User: The target is a transcription factor zinc-finger domain-containing protein from Gimesia.

Target sequence: MFYYIEELCPICRTGLIGFRMCSDNKTIALLCDECGSVWLNFEEISVESALFPESPEYYVEQLQSSLALSTGAKWATKDEIDTAGFTNLIAGESDSISD

Starting minibinder: QKYKNLSKETWKELLKLAKRAAKRPGKKRMFRNIAKILKEAGENVSEEEMRELEDLEKIVDENN

Predicted starting complex, target first:
Amino acid sequence: MFYYIEELCPICRTGLIGFRMCSDNKTIALLCDECGSVWLNFEEISVESALFPESPEYYVEQLQSSLALSTGAKWATKDEIDTAGFTNLIAGESDSISD
Amino acid sequence: QKYKNLSKETWKELLKLAKRAAKRPGKKRMFRNIAKILKEAGENVSEEEMRELEDLEKIVDENN
């Protein structure tokens, strides 16, 4: 299960943008569940602001952290989102677990 | 053009995503959406890069 924001991915137009707890177990980034595009500024979800980390680790230099499950990253829990202060951005939740 | 200020680096990253989508069954809509962005931002790229995108579109249309 993961929590997503209201905006649909502007890149692929099919993916949900979820809250991703990075491998540092501290930073939350936004991640499209289909195309893998990433946003760091939750107020600017655009093609121009997207990052495109590469497989297999999905390392983001700006965060010095990775988003792949194999590196310890995961979809953020509700408590983690709330603690980070992003509760108001949650638009819904998905019942399926995805990478 | 809607994306005329898109950086060349970002355009190339989007092309990489489009290429991956073009190879995956069932990702035709993802490919087409990315390709639309690439075409709208194409003023800042070479004719060769734009031709590469057009060739991918033909492949996707023929195989999907």
């Amino acid at each position: 299960m993961f929590y997503y924001i209201e905006e649909l991915c502007p890149i692929c137009r099919t993916g949900l943008i979820g809250f991703r707890m990075c491998s540092d177990n501290k930073t939350i980034a936004l991640l499209c569940d289909e195309c893998g595009s990433v946003w760091l500024n939750f107020e600017e979800i655009s093609v121009e602001s997207a990052l495109f980390p590469e497989s297999p680790e999905y390392y983001v230099e700006q965060l010095q952290s990775s988003l792949a499950l194999s590196t310890g990253a995961k979809w953020a829990t509700k408590d983690e989102i709330d603690t980070a202060g992003f509760t108001n951005l949650i638009a819904g939740e998905s019942d399926s677990i995805s990478d | 053009q809607k994306y005329k200020n898109l950086s060349k680096e970002t355009w190339k990253e989007l092309l990489k995503l489009a290429k991956r989508a073009a190879k995956r069954p069932g990702k035709k809509r993802m490919f087409r959406n990315i390709a639309k962005i690439l075409k709208e931002a194409g003023e800042n790229v070479s004719e060769e890069e734009m031709r590469e995108l057009e060739d991918l579109e033909k492949i996707v249309d023929e195989n999907n």

All structures and binding effects here are computed predictions, not experimental measurements.

In the binder, Lys27 forms a salt bridge with target Glu34, and Met30 packs against target Cys12, Glu34 and Cys35. Does K27L/M30Y gain or lose affinity?

Model: It is predicted to lose a great deal, and no reliable pose emerges. Leucine cannot form the salt bridge, and a rigid tyrosine may not fit where flexible methionine does. The starting design stays.

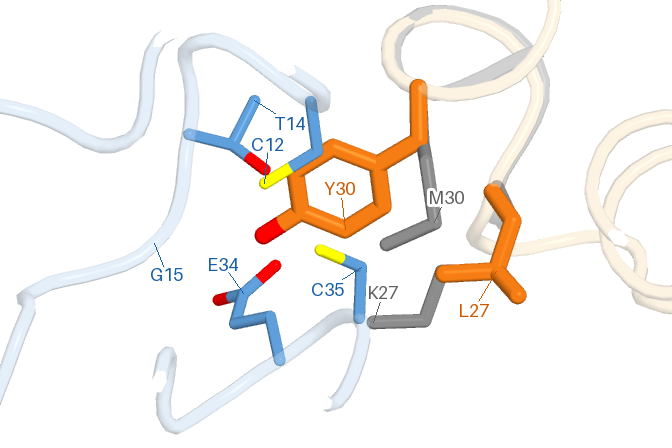
K27L/M30Y overlaid on the earlier pose near target Cys12, Glu34 and Cys35, with old side chains gray, new ones orange and target residues blue. Dashes in these pictures mark polar contacts in a single prediction; only those that persist from model to model count as bonds in the text.

User: Binder Thr10, in helix 1, rests on target Phe52, while binder Asn44 and Val45 make no steady contact. Would T10Q/N44A/V45A help or hurt?

Model: It is predicted to help, and becomes the best design so far. Gln10 hydrogen-bonds to the backbone of target Glu48, plausibly thanks to its longer reach, though the alanines, which make no steady contact, may contribute too. Binder Leu17 also picks up target Cys35, and binder Arg24 bonds to the backbone of target Glu34.

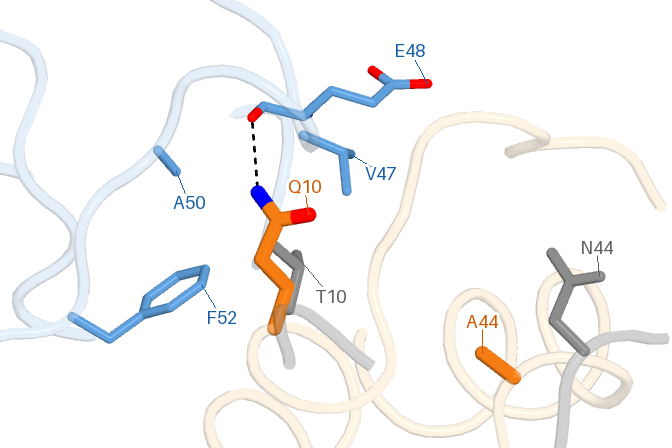
T10Q and N44A, with target Val47, Glu48, Ala50 and Phe52.

User: Binder Leu6, in a loop, touches target Glu48. Binder Glu13 packs on target Phe52, close to target Glu54. Would L6Y/E13Q loosen the grip?

Model: No, the modelled grip tightens, and both substitutions are kept. Tyr6 lies against target Val47, and Gln13 holds on to Phe52, although binder Leu14 loses target Ile11. Removing the repulsion between two glutamates probably helps, as may the broad aromatic ring.

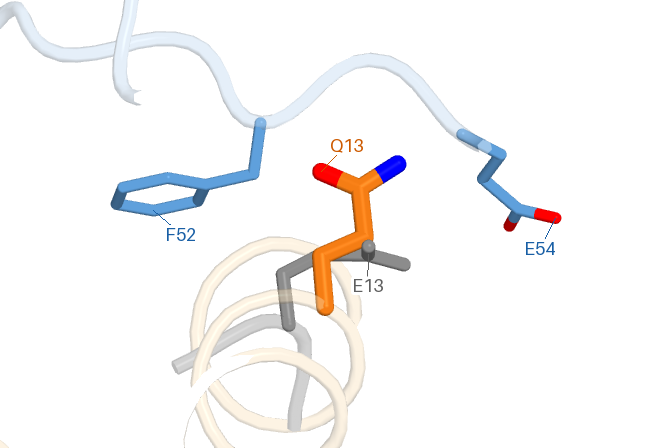
E13Q beside target Phe52 and Glu54.

User: Binder Leu14 sits on target Phe52, and binder Met30, in helix 2, on target Cys12, Glu34 and Cys35. What happens to affinity with L14I/M30Q?

Model: Predicted affinity falls sharply against the best design so far, so the pair is dropped. With no dependable pose, I can only infer that isoleucine branches awkwardly or that glutamine is too polar for the cysteine patch.

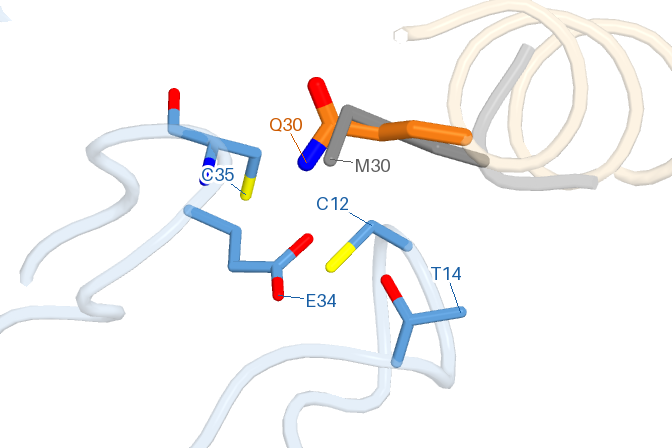
M30Q near target Cys12, Thr14, Glu34 and Cys35.

User: Along binder helix 1, Leu14 touches target Phe52, Lys16 pairs with target Glu54, and Arg20 grazes target Cys35 and Tyr58. Does L14V/K16R/R20I help or hurt?

Model: It hurts badly in the prediction, leaving the binder's placement uncertain, and is set aside. Arginine preserves the charge at 16, so the shorter valine or the loss of Arg20 seems the likelier cause.

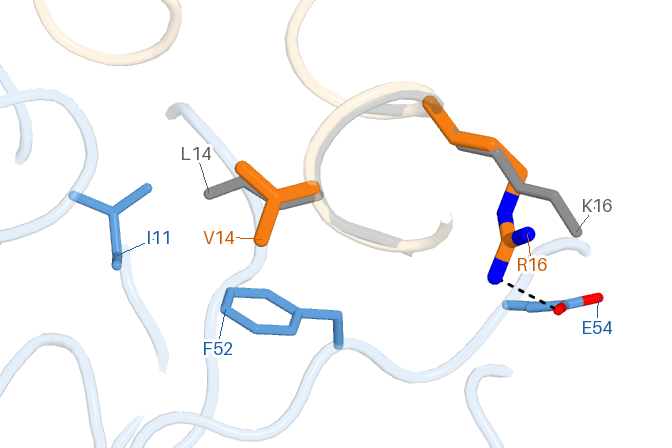
L14V and K16R with target Ile11, Phe52 and Glu54.

User: Binder Tyr6 contacts target Val47, binder Leu17 target Cys35 and Phe52, and binder Ile37 target Ile11 and Val47. Would Y6H/L17M/I37V lose grip?

Model: Yes, the computed grip loosens greatly, and none of these is kept. No convincing complex forms. Histidine and valine both offer less nonpolar surface to Val47, and methionine reshapes another contact, so several losses may add up.

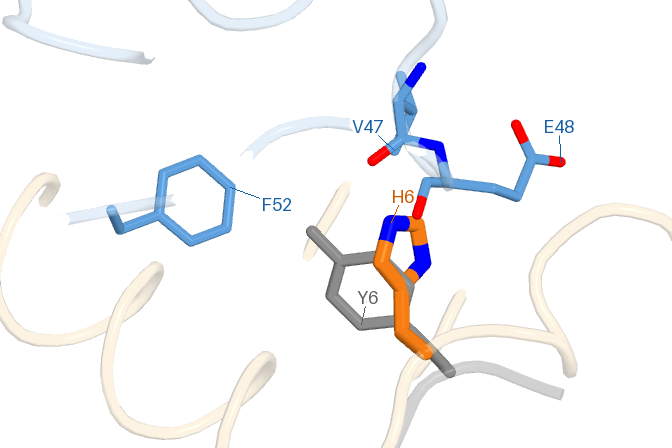
Y6H overlaid on the earlier pose near target Val47, Glu48 and Phe52.

User: Binder Tyr3 lies on target Val47 and Glu48, while binder Lys27 and Met30 both meet target Glu34, the methionine also covering the two cysteines. Does Y3H/K27E/M30E gain or lose affinity?

Model: It is expected to lose heavily, with no trustworthy pose, and is discarded. Two new negative charges near Glu34 would probably repel it, and the smaller ring at 3 may cost packing.

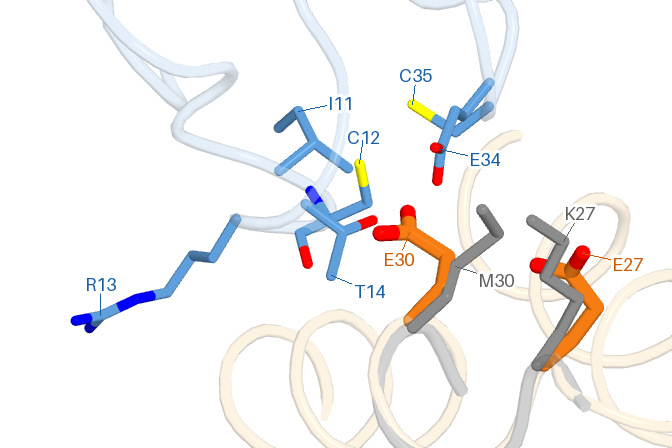
K27E and M30E overlaid on the earlier pose near target Cys12, Arg13, Glu34 and Cys35.

User: One turn beyond binder Met30 and its cysteine contacts, binder Asn33 packs on target Cys12 and Arg13 and hydrogen-bonds to the Cys12 backbone. Would M30I/N33G help or hurt?

Model: The prediction is that it hurts severely, so the best design so far stands. The pose is unresolved. Glycine has no side chain to make that bond and tends to weaken helices, while isoleucine lacks methionine's reach.

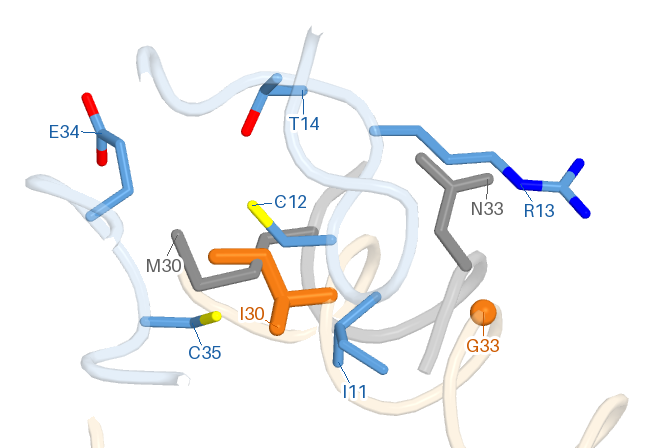
M30I/N33G with target Cys12, Arg13, Glu34 and Cys35.

User: Binder Tyr6, Leu14 and Ile37 together cover target Val47, Phe52 and Ile11. Would Y6F/L14Y/I37R weaken the hold?

Model: Yes, the predicted hold is far weaker, with no clear docking position, and the variant is dropped. Arginine brings a charge to a greasy patch, and tyrosine may crowd position 14. Those could mask any effect of the milder Y6F.

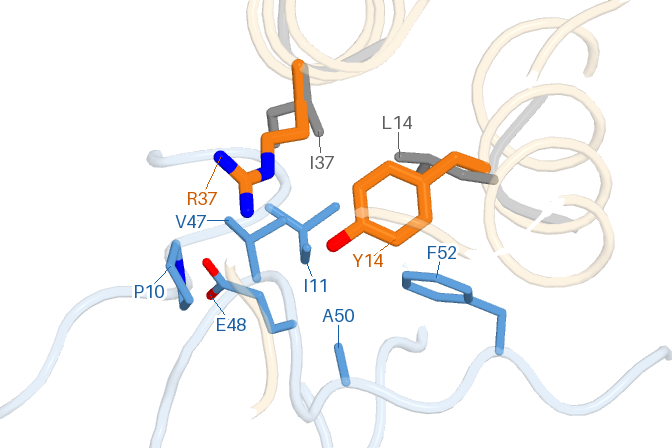
I37R and L14Y overlaid on the earlier pose near target Ile11, Val47 and Phe52.

User: Binder Arg32 and Lys36, in helix 2, have no steady target contact. Does R32Y/K36E gain or lose affinity?

Model: It gains predicted affinity and becomes the best design so far. Glu36 forms a salt bridge with target Arg13, while Tyr32 makes no lasting contact. Swapping a positive charge for a negative one near that arginine is a plausible reason, though neither substitution is tested alone.

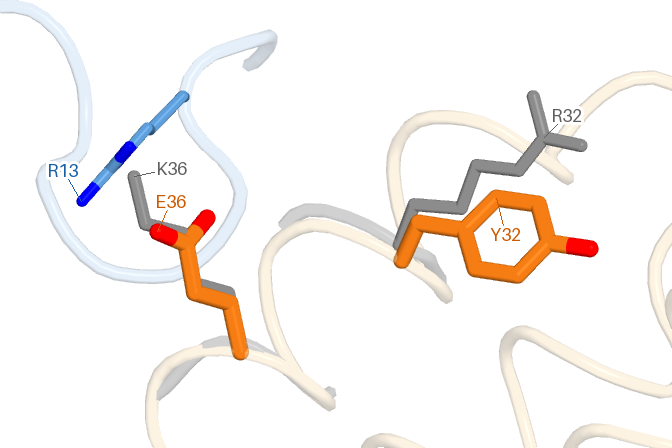
R32Y/K36E with target Arg13.

User: Binder Lys16 pairs with target Glu54, and binder Arg24 bonds to the backbone of target Glu34. The binder's own Glu54, in helix 3, has no steady contact. Would K16P/R24V/E54R help or hurt?

Model: It is predicted to help, and all three carry forward. None of the new residues steadily touches the target, and binder Lys27 loses its salt bridge too, while binder Ile34 gains target Cys12. The contacts don't readily explain the improvement, especially as proline usually disrupts helices.

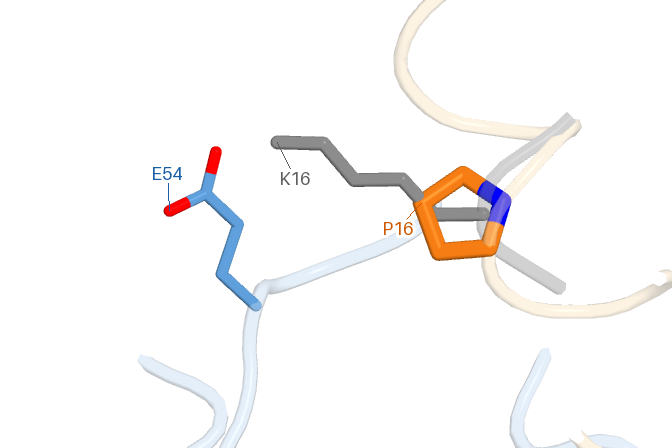
K16P near target Glu54.

User: Binder Tyr3 packs on target Val47 and Glu48, while binder Met30 and Asn33 both engage target Cys12 and neighboring residues. Would Y3L/M30H/N33Q lose grip?

Model: Yes, the modelled grip is much looser, no credible pose appears, and the variant is rejected. Glutamine may overshoot the backbone bond that asparagine makes, and both other substitutions reshape packing contacts.

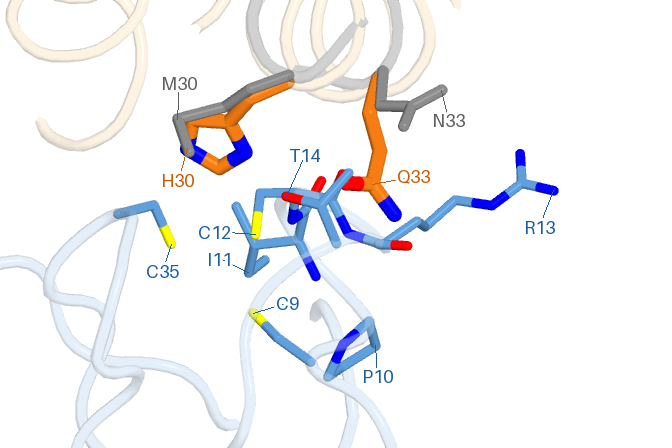
M30H and N33Q overlaid on the earlier pose near target Cys12, Arg13 and Cys35.

User: Binder Leu14 still meets target Phe52, and binder Met30 target Cys12, Glu34 and Cys35. How does affinity fare with L14M/M30I?

Model: Computed affinity drops steeply, without a settled pose, so neither is kept. Both side chains remain hydrophobic, which suggests that shape matters at one or both positions.

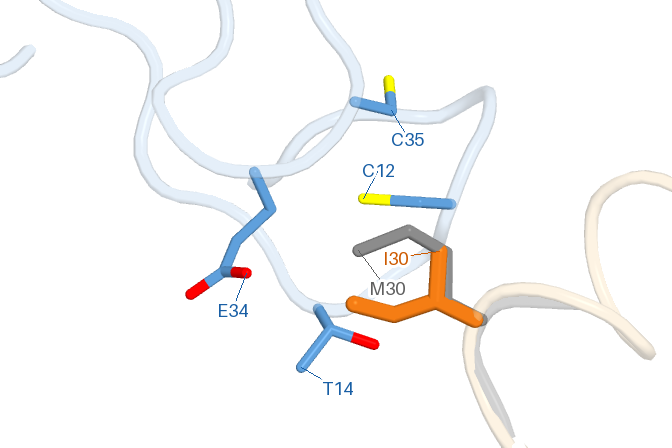
M30I near target Cys12, Thr14, Glu34 and Cys35.

User: Binder Tyr6 rests on target Val47, and binder Gln13 on target Phe52. Does Y6L/Q13K help or hurt?

Model: It hurts considerably in the prediction and is dropped. Leu6 only brushes Val47, while Lys13 still packs on Phe52. New hydrogen bonds, from binder Gln10 to the target Ala50 backbone and binder Arg20 to target Tyr58, do not compensate. Losing the ring's coverage is a likely cause, though lysine may share responsibility.

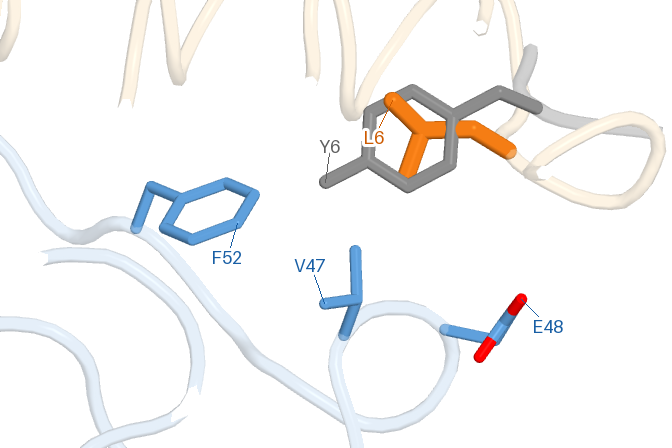
Y6L with target Val47, Glu48 and Phe52.

User: Binder Gln10 bonds to the backbone of target Glu48, and binder Ile34 packs on target Ile11 and Cys12. Would Q10M/I34L loosen the grip?

Model: Yes, it is expected to loosen markedly, and the pair is not adopted. The binder has no well-defined placement. Methionine cannot donate that hydrogen bond, and leucine's different branching may fit the target loop poorly.

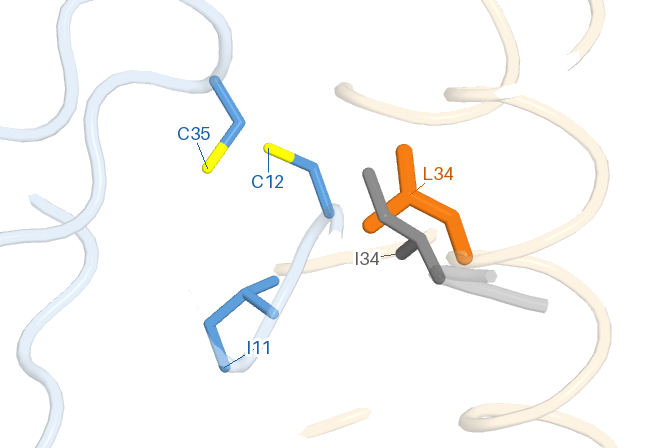
I34L beside target Ile11, Cys12 and Cys35.

User: Binder Tyr3 covers target Val47 and Glu48, binder Gln10 bonds to that glutamate's backbone, and binder Arg20 skims target Cys35 and Tyr58. Does Y3F/Q10F/R20Q gain or lose affinity?

Model: It loses much of its predicted affinity, yields no reliable pose and is discarded. Phenylalanine at 10 again removes the hydrogen bond donor, though the lost hydroxyl at 3 or charge at 20 could also matter.

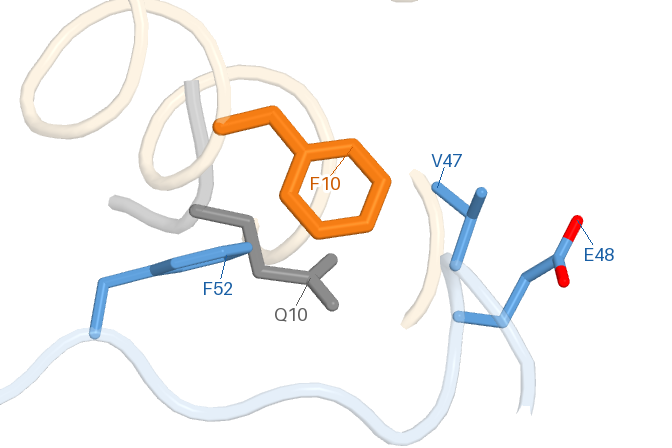
Q10F near target Val47, Glu48 and Phe52.

User: Which design is best overall, and what does this target want?

Model: The best carries L6Y/T10Q/E13Q/K16P/R24V/R32Y/K36E/N44A/V45A/E54R. It is predicted to bind far better than the start, with a confidently modelled interface.

Final sequence: QKYKNYSKEQWKQLLPLAKRAAKVPGKKRMFYNIAEILKEAGEAASEEEMRELRDLEKIVDENN

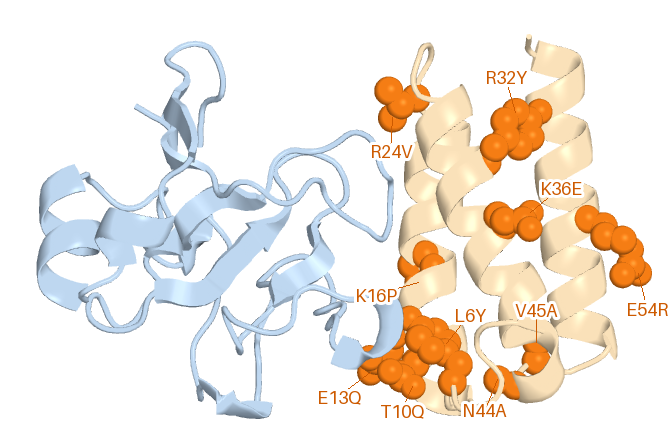
The whole final complex, with the target pale blue, the binder pale orange and side chains that differ from the start as orange spheres.

The predictions favor closely fitted nonpolar packing. Binder Tyr3 and Tyr6 cover target Val47, while binder Leu14, Leu17 and neutral Gln13 gather on target Phe52. Binder Met30, Ile34 and Ile37 run across target Cys35, Cys12, Ile11 and Val47. Two binder amides bond to the target backbone, Gln10 at Glu48 and Asn33 at Cys12.

Salt bridges seem less important. Those from binder Lys16 and Lys27 prove dispensable, and the one from binder Glu36, although it arrives with an improvement, is not among the final steady contacts.

The predictions argue against acids facing target Glu34 or Glu54, charge at binder position 37, and nonpolar replacements for binder Gln10. Every variant altering binder Leu14 or Met30 fares far worse, even with similar side chains. Since substitutions always come in groups, these preferences are inferences, but they favor leaving that leucine and methionine in place.